# Reshaping a minibinder against a mushroom galectin

The target was galectin-1, a sugar-binding protein from the mushroom Coprinopsis cinerea.

Target sequence: MLYHLFVNNQIKLQDDFKAEAVATIRSSVFNSKGGTTVFNFLSAGENILLHISIRPGENAIVFNSRTKGGAWGPEERVPYAGKFKGPNPSITVLDHGDRFQILFDNATAIYYTKRIKENAAAIAYSAENSLFSSPVTVDIHGLLPPLPPA

Starting binder, a helical protein of 88 residues: SSVRERIKEYVREVLEVLSSEGDSEEAIEAAERFFSKREIIENLPPEAKEYFRRAFYYALRAEGRNEFNERVKKAIKEELEKMLEALS

Here is the predicted structure of the unmutated complex.
């Protein structure tokens, strides 16, 4: 399923994002003068299941979760430098069931253990001066084909 | 040599590593280099995109589960062989 997600907006997913699903967010530009750029994977109840905050000014990409109206949990961080190398940056999130695998430009950056055990029903995109295009494309593929026999 | 021919060569190289016996870590590292290679990502023809994506997703799932075994290698190789054929 292919979506167009405009900055400071969200998309409601046709099918829940759940175990065995892969979401790829792609930008047509890389604005090297951009600031903090955020993607949130949201439950139907608007819990933030996965918060991805790309912070060039801190040289960090920050990952977190919170329930609607609740407090943030402890931050997990990776360095920002070197994560995006081309004019067409990408973020890939694979749902393994127990954790998310998160990739920048097809390289794994972190495995993020789920803190809120719900499926995502929406993806939100926020920035004042985005690193990325508006819209970005969001391409979601569920359920891979069965593995061939050994 | 064209970009298309270089991509085919990269596919052949990773297929060779995936066909070797024994060293899962060497195979994982070769797959990661292949799927993150900028020249491929930026120049992948439309006819090869689905095969590249499916192979990549098999590799991601296996890496995340520590299950980069012969069954997974076979699945990745089959998609990459289709990719190579589509590029031919």
């Amino acid at each position: 399923m292919l979506y167009h997600l405009f900055v400071n907006n969200q998309i409601k997913l046709q099918d829940d994002f759940k175990a065995e699903a892969v979401a790829t967010i792609r930008s047509s530009v890389f604005n090297s003068k951009g600031g903090t750029t955020v993607f949130n994977f949201l439950s139907a109840g608007e819990n933030i299941l996965l918060h991805i905050s790309i912070r060039p000014g801190e040289n960090a990409i920050v990952f977190n979760s919170r329930t609607k109206g609740g407090a943030w949990g402890p931050e997990e961080r990776v360095p920002y430098a070197g994560k995006f190398k081309g004019p067409n940056p990408s973020i890939t999130v694979l749902d393994h069931g127990d954790r998310f695998q998160i990739l920048f430009d097809n390289a794994t950056a972190i495995y993020y253990t789920k803190r809120i055990k719900e499926n995502a029903a929406a993806i939100a995109y926020s920035a004042e001066n985005s690193l990325f295009s508006s819209p970005v494309t969001v391409d979601i593929h569920g359920l891979l084909p069965p593995l061939p026999p050994a | 040599s064209s970009v298309r021919e270089r991509i085919k060569e990269y596919v052949r190289e990773v297929l060779e590593v995936l066909s070797s016996e024994g060293d899962s870590e060497e195979a994982i590292e070769a797959a990661e280099r292949f799927f993150s290679k900028r020249e491929i990502i930026e120049n992948l023809p439309p006819e090869a995109k689905e095969y590249f994506r499916r192979a990549f997703y098999y590799a991601l799932r296996a890496e995340g589960r520590n299950e980069f075994n012969e069954r997974v290698k076979k699945a990745i190789k089959e998609e990459l062989e289709k990719m190579l054929e589509a590029l031919s």

The site on the target spanned strands bearing the nonpolar Val22, Leu94 and Leu103, a loop around Asn106, and a proline-rich tail running from Leu143 to Ala150. The binder's fourth helix lay across the strands, its second and third helices met the loop, and its fifth met the tail.

All structures and binding outcomes here were computed, and none was measured. Each design was made from the best one so far, called the incumbent.

## 1. Position 60

Isoleucine went in place of Leu60, a fourth-helix residue that rested against target Leu94, Gln101 and Leu103. Given this mutation, the design was expected to far surpass the starting binder, and it became the incumbent.

Ile60 kept both leucine contacts, and its backbone hydrogen-bonded to target Gln101. Binder Glu63 also gained a hydrogen bond to target Thr108. Isoleucine branches closer to the backbone than leucine, which may have seated the helix better.

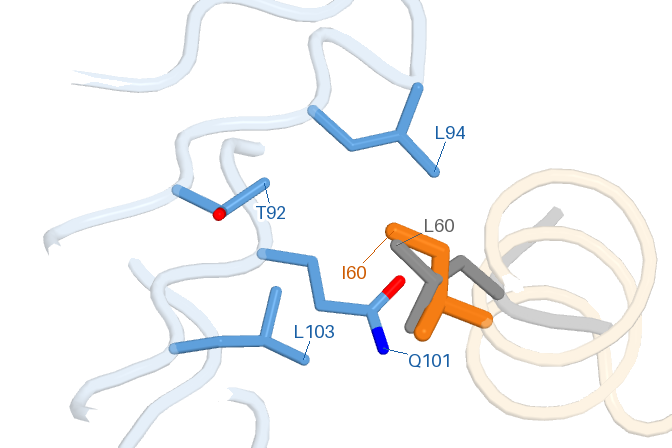
Isoleucine (orange) in place of Leu60 (gray), with target Leu94, Gln101 and Leu103 (blue). Only one of the repeated predictions is pictured each time, with dashes for its possible hydrogen bonds; the discussion ignores those that don't recur across predictions.

## 2. Positions 42 and 57

This design put aspartate in place of Glu42, which touched target Pro87, and arginine in place of Tyr57, which lay against target Val22, His141 and Leu144 and hydrogen-bonded to Thr24. Once both were introduced, the predicted interaction strengthened, and both were carried forward.

Asp42 added a hydrogen bond to target Asn88. Arg57 lost the tyrosine's hydrogen bond but kept its packing partners, plausibly through its long carbon chain. Either mutation could have supplied the gain.

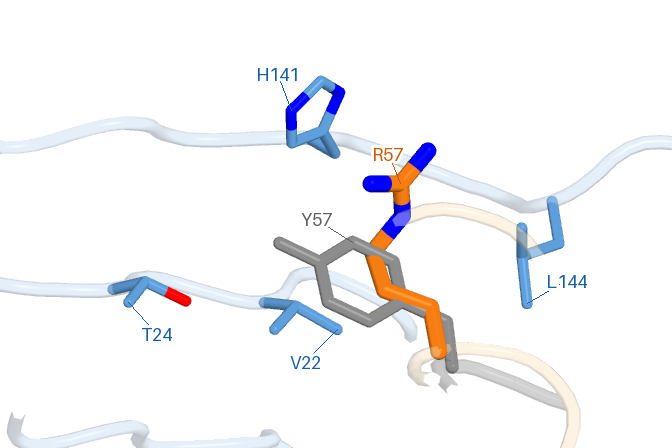
Arginine in place of Tyr57, with target Val22, Thr24, His141 and Leu144.

## 3. Positions 38, 71 and 75

Threonine went in place of Arg38, isoleucine in place of Arg71 and phenylalanine in place of Ala75. Arg38 had formed a salt bridge with target Asp105, Arg71 had hydrogen-bonded to the backbone of target Leu147 and Pro148, and Ala75 had touched that proline. In our computational screen, the trio was predicted to weaken binding greatly, so the incumbent stayed.

Ile71 and Phe75 both touched the tail, but the salt bridge and backbone bonds disappeared, as did binder Tyr58's bond to target Pro145. Nonpolar contact was probably a poor substitute for hydrogen bonds to the tail.

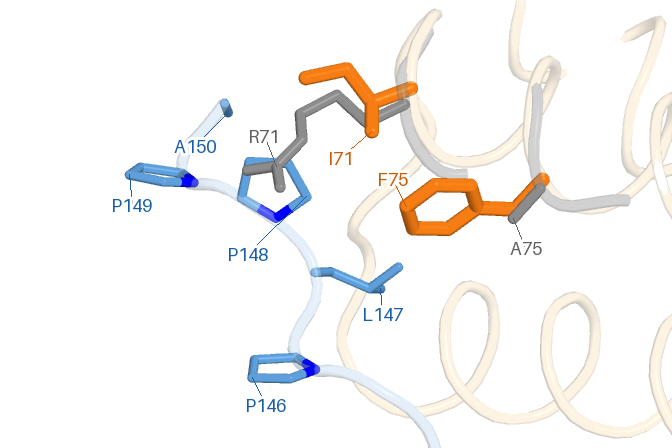
Isoleucine in place of Arg71 and phenylalanine in place of Ala75, with target Leu147 and Pro148.

## 4. Position 63

Aspartate was tried in place of Glu63, which hydrogen-bonded from the fourth helix to target Gln101 and Thr108. For this mutation, the model expected binding to fall sharply, and it was dropped.

Asp63 instead met target His96 and formed a salt bridge with Arg99, while binder Ile60 and Gly64 lost their backbone hydrogen bonds to the target. Since the charge was unchanged, glutamate's extra reach seemed to matter.

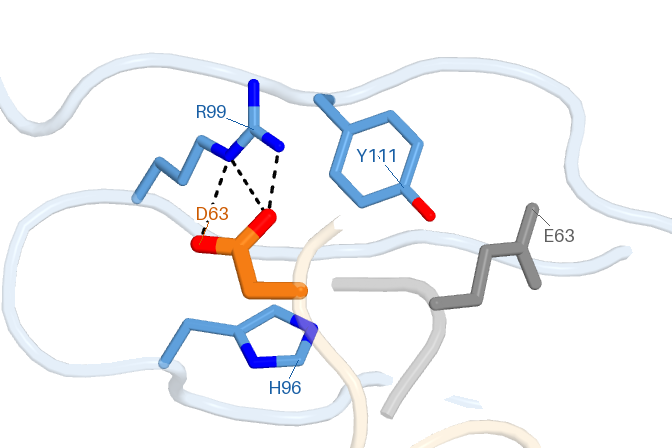
Aspartate in place of Glu63, with the old binder laid onto the new pose beside target His96, Arg99 and Tyr111.

## 5. Positions 38 and 71

Methionine went in place of Arg38, the partner of target Asp105, and tyrosine in place of Arg71, which held the tail's backbone. As a result, predicted affinity decreased steeply, and neither was kept.

Met38 found no lasting contact. Tyr71 lay against target Leu147, Pro149 and Ala150 without the backbone bonds, again suggesting that the tail favored arginine's several hydrogen-bond donors.

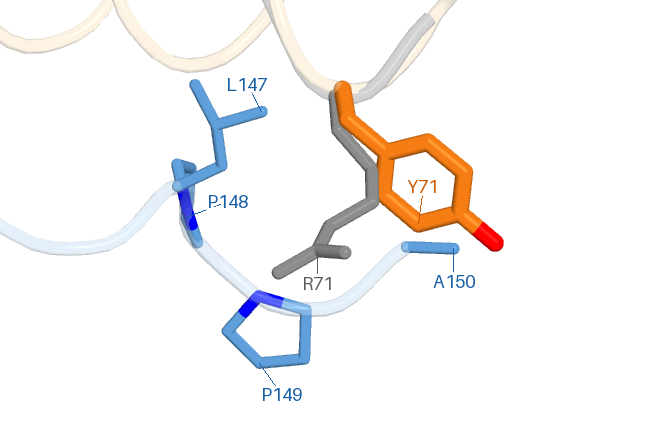
Tyrosine in place of Arg71, with target Leu147 through Ala150.

## 6. Positions 41 and 61

This design had leucine in place of Ile41, which grazed target Asp105 and Asn106, and glutamate in place of Arg61, which paired with target Glu20 and touched Leu144. Given these mutations, it was expected to fall far short of the incumbent and was set aside.

Leu41 remained peripheral, and Glu61 made only glancing contacts. The charge reversal, which removed the salt bridge to target Glu20, was the likelier cause, though it was not tested alone.

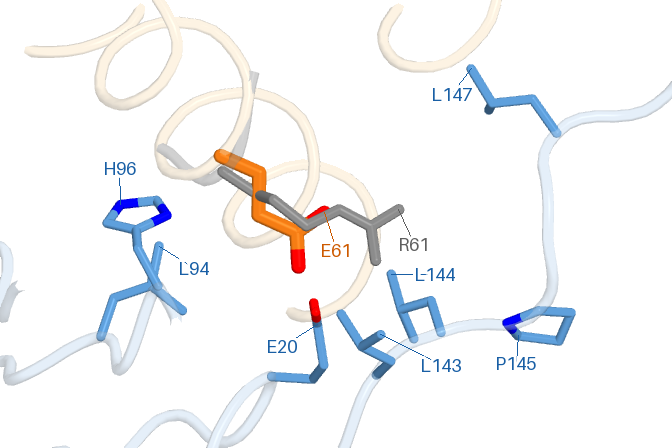
Glutamate in place of Arg61, with target Glu20, His96 and Leu144.

## 7. Positions 32, 64 and 71

Isoleucine went in place of Glu32, serine in place of Gly64 and glutamine in place of Arg71. Glu32 had brushed target Ala107, Gly64's backbone had bonded to target Arg99, and Arg71 had held the tail. Once all three were introduced, the modelled interaction weakened severely, and the incumbent stood.

The binder could not be placed reliably on the target, so no contacts could explain the loss.

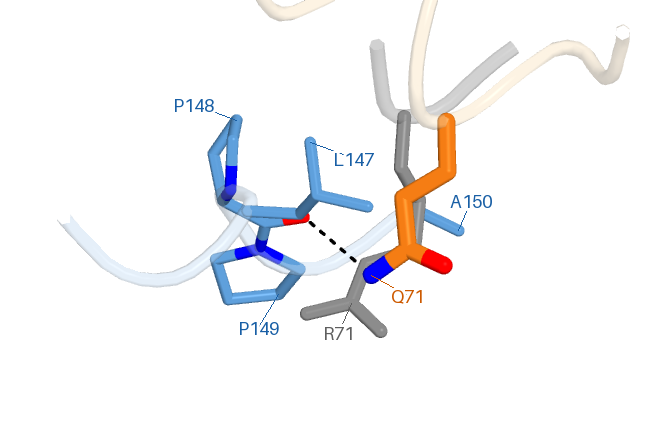
Glutamine in place of Arg71, with target Leu147 through Ala150.

## 8. Positions 56 and 60

Asparagine went in place of Phe56, which covered target Leu103 and Asn106, and histidine in place of Ile60, which sat on target Leu94 and Leu103. In our screen, the pair was predicted to weaken binding greatly and was discarded.

The binder's position was again uncertain. Putting two polar side chains over the target's leucines may have undone the hydrophobic center of the interface.

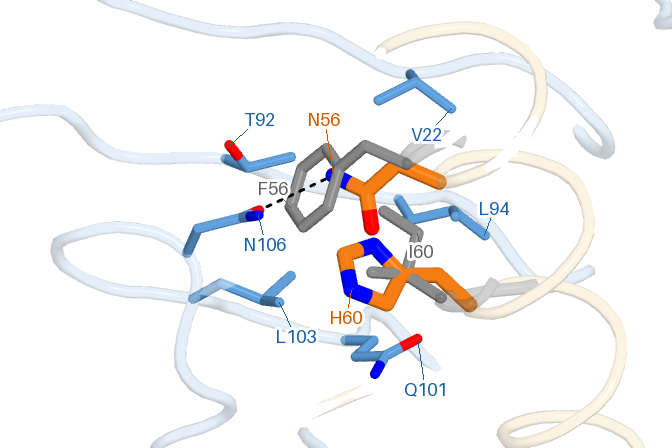
Asparagine in place of Phe56 and histidine in place of Ile60, with target Leu94, Leu103 and Asn106.

## 9. Positions 53, 56 and 60

Glutamate went in place of Arg53, which lay against the similarly charged target Arg26. Over the target's leucines, tyrosine went in place of Phe56 and valine in place of Ile60. For this combination, the model expected binding to fall, and the incumbent remained.

Glu53 formed a salt bridge with target Arg26 but approached the negative Asp139. Tyr56 added hydrogen bonds to target Thr92 and Asn106, and Val60 kept isoleucine's partners. The contacts did not clearly explain the loss, though the new repulsion or valine's smaller size may have contributed.

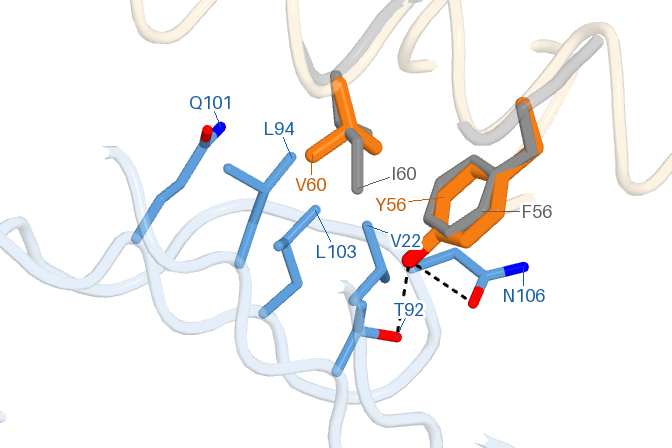
Tyrosine in place of Phe56 and valine in place of Ile60, with target Thr92, Leu94, Leu103 and Asn106.

## 10. Positions 36, 53 and 72

This design put threonine in place of Ser36, glutamine in place of Arg53 and alanine in place of Val72. The old residues had touched target Asn106, Arg26 and Leu147, respectively. As a result of these mutations, predicted affinity increased, and the design became the incumbent.

Thr36 also reached target Ala107, while Gln53 and Ala72 made only light contact. Neutral glutamine may have avoided repulsion from both target Arg26 and Asp139, but no single mutation could be credited.

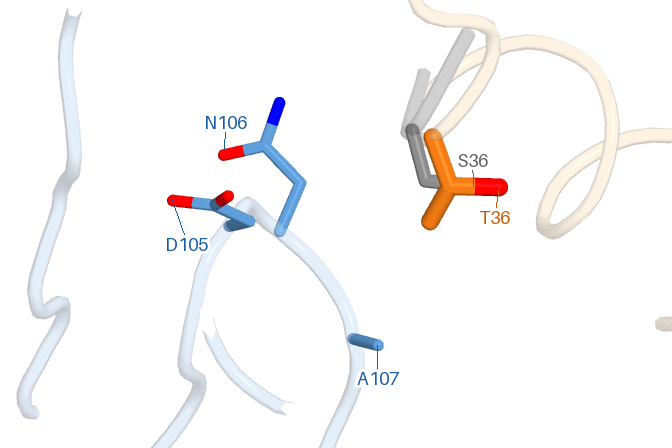
Threonine in place of Ser36, with target Asp105, Asn106 and Ala107.

## 11. Position 56

Threonine was tried in place of Phe56, whose ring rested on target Leu103 and Asn106. Given this mutation, the design was expected to fall short of the incumbent, so phenylalanine stayed.

Thr56 lost target Leu103 and only skimmed Asn106. It was probably too small to cover that surface.

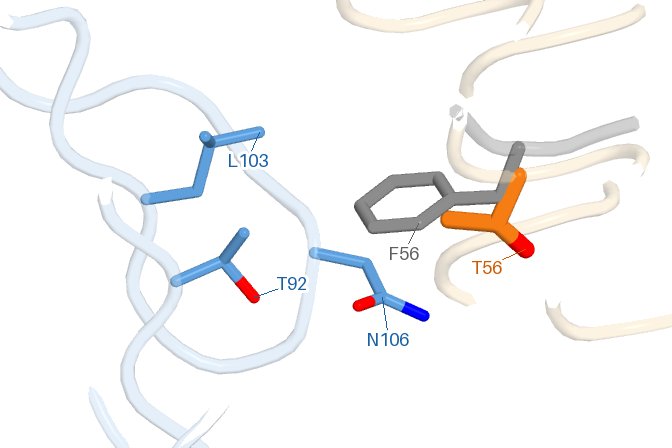
Threonine in place of Phe56, with target Thr92, Leu103 and Asn106.

## 12. Positions 60, 65 and 74

Valine went in place of Ile60, lysine in place of Arg65 and glutamate in place of Lys74. Ile60 had covered the target's leucines, Arg65 had bonded to target Glu20 and His96, and Lys74 had touched target Pro148 and bonded to the Pro149 backbone. Once these were introduced, the computed interaction weakened, and none was retained.

Lys65 preserved the salt bridge, but each mutated position lost a hydrogen bond. Any of those losses could have contributed.

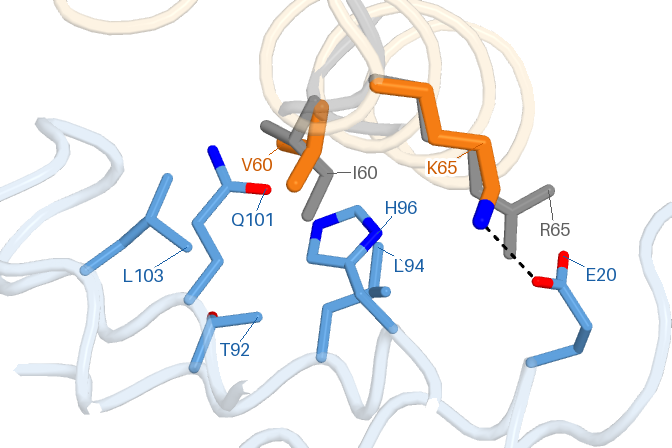
Valine in place of Ile60 and lysine in place of Arg65, with target Glu20, Leu94, His96 and Leu103.

## 13. Positions 57, 60 and 65

The fourth helix received valine in place of Arg57, arginine in place of Ile60 and serine in place of Arg65. The old residues' target partners had included His141, Leu94 and Glu20, respectively. In our screen, the set was predicted to weaken binding substantially and was dropped.

All three of those contacts vanished, although Arg60 bonded to the backbone of target Asn106. Placing a charge on the nonpolar patch while shortening its neighbors was probably costly.

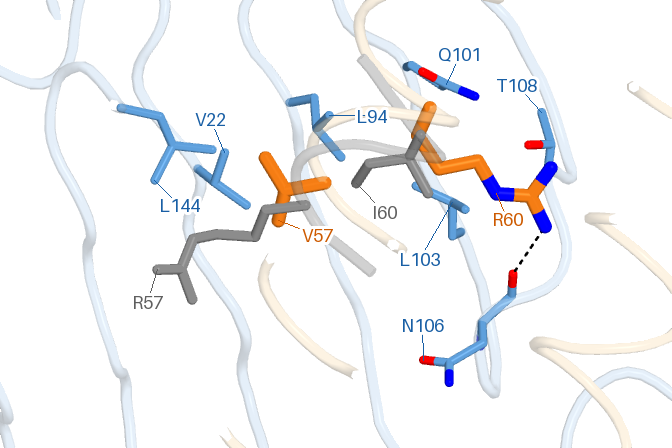
Valine in place of Arg57 and arginine in place of Ile60, with target Val22, Leu94, Leu103 and Asn106.

## 14. Position 25

Lysine went in place of Glu25, a second-helix residue with no persistent target contact. For this mutation, the model expected binding to hold about level, and the incumbent was retained.

Lys25 made no lasting contact either, which likely explained why reversing the charge mattered little.

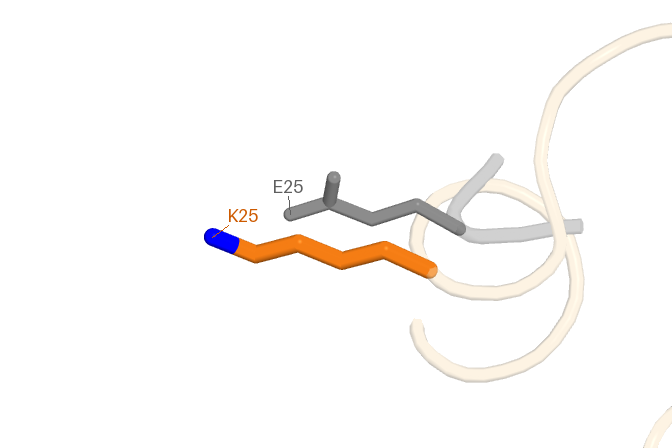
Lysine in place of Glu25, with no target residue near enough to draw.

## 15. Position 38

Glutamine went in place of Arg38, which reached from the third helix to target Lys85 and Asp105. After this mutation, predicted affinity roughly held, and the incumbent stayed.

Gln38 still touched target Lys85 but lost the salt bridge, while binder Asp42 gained a hydrogen bond to target Asn88. The bridge therefore seemed dispensable, pointing toward the fifth-helix mutations as the trouble in designs 3 and 5.

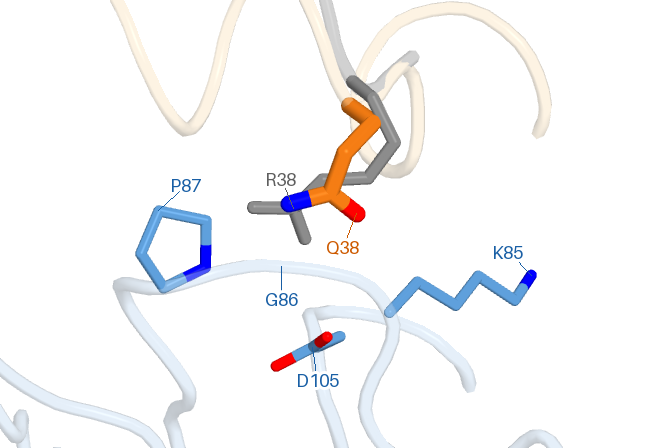
Glutamine in place of Arg38, with target Lys85 and Asp105.

## 16. Positions 36 and 42

Tryptophan went in place of Thr36, which touched target Asn106 and Ala107, and valine in place of Asp42, which touched target Pro87. Given this pair, the design was expected to trail the incumbent by a wide margin and was discarded.

Trp36 added a bond to the backbone of target Asn106, but Val42 made only faint contact and binder Arg57 lost target Val22. The bulky ring may have shifted the binder, or losing aspartate may have mattered.

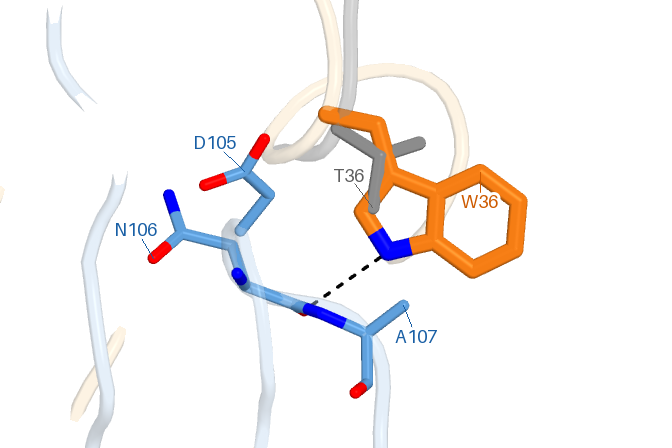
Tryptophan in place of Thr36, with target Asp105, Asn106 and Ala107.

## 17. Positions 35 and 78

Valine went in place of Phe35, whose backbone bonded to target Asn106, and isoleucine in place of Glu78, which grazed target Pro148. Once both were introduced, the predicted interaction weakened, and neither was kept.

Val35 retained the bond and Ile78 settled against the proline, so the interface contacts did not explain the result. Phenylalanine may have supported the binder's own fold.

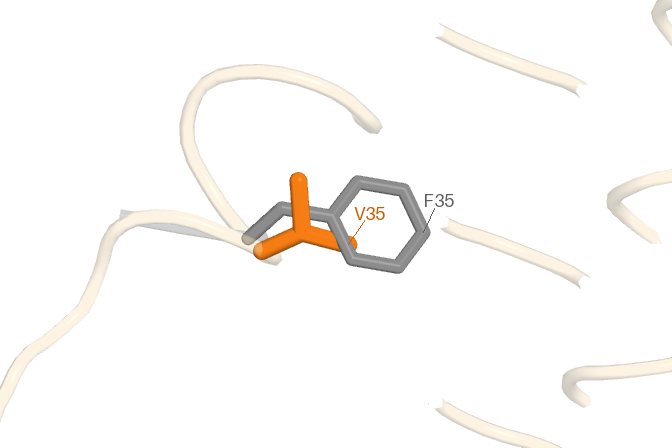
Valine in place of Phe35, with no target residue close enough to show.

## 18. Positions 38, 42 and 57

This design put glutamate in place of both Arg38 and Asp42, and tyrosine in place of Arg57. Arg38 had paired with target Asp105, Asp42 had touched target Pro87, and Arg57 had covered target Val22, His141 and Leu144. In our screen, the combination was predicted to weaken binding, and the incumbent stood.

Glu38 lost the salt bridge, Glu42 kept the proline contact, and Tyr57 regained its bond to target Thr24. Undoing design 2 could have explained the loss, as could bringing a negative charge toward target Asp105.

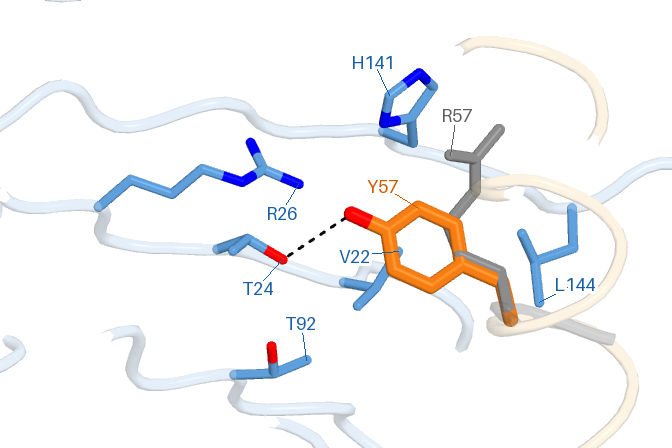
Tyrosine in place of Arg57, with target Val22, Thr24, His141 and Leu144.

## The final design

Design 10 was the best overall, predicted to bind far better than the start through a confidently modelled interface. It carried threonine in place of Ser36, aspartate in place of Glu42, glutamine in place of Arg53, arginine in place of Tyr57, isoleucine in place of Leu60 and alanine in place of Val72.

Final sequence: SSVRERIKEYVREVLEVLSSEGDSEEAIEAAERFFTKREIIDNLPPEAKEYFQRAFRYAIRAEGRNEFNERAKKAIKEELEKMLEALS

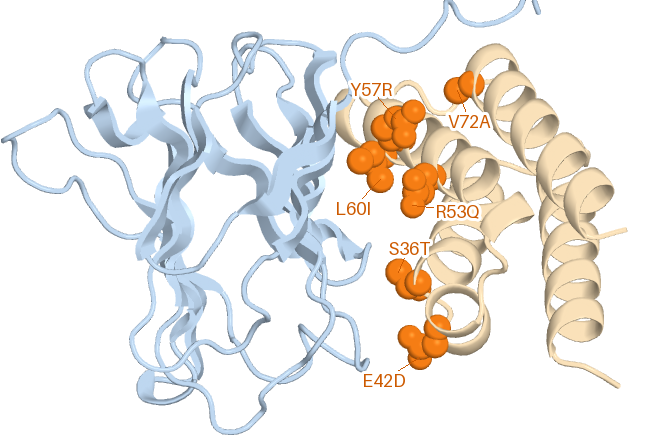
The final complex, with the target pale blue, the binder pale orange and the side chains that differ from the start as orange spheres.

## What this target wants

The predictions favored a hydrophobic center on the binder's fourth helix, with phenylalanine at 56 and isoleucine at 60 covering the patch formed by target Leu94 and Leu103. Beside it, they favored a glutamate at 63 long enough to reach target Thr108. Single mutations supported all three choices.

Less directly, combined mutations favored binder arginines at 61 and 65 facing target Glu20, and hydrogen-bond donors, Arg71 and Lys74, along the tail's backbone. Binder Thr36, Asp42, Arg57 and a neutral Gln53 belonged to favorable combinations, while lysine at 25 and glutamine at 38 were tolerated.

The predictions argued against small, polar or charged residues at the hydrophobic center, a shorter acid at 63, and trading hydrogen bonds to the tail for nonpolar bulk.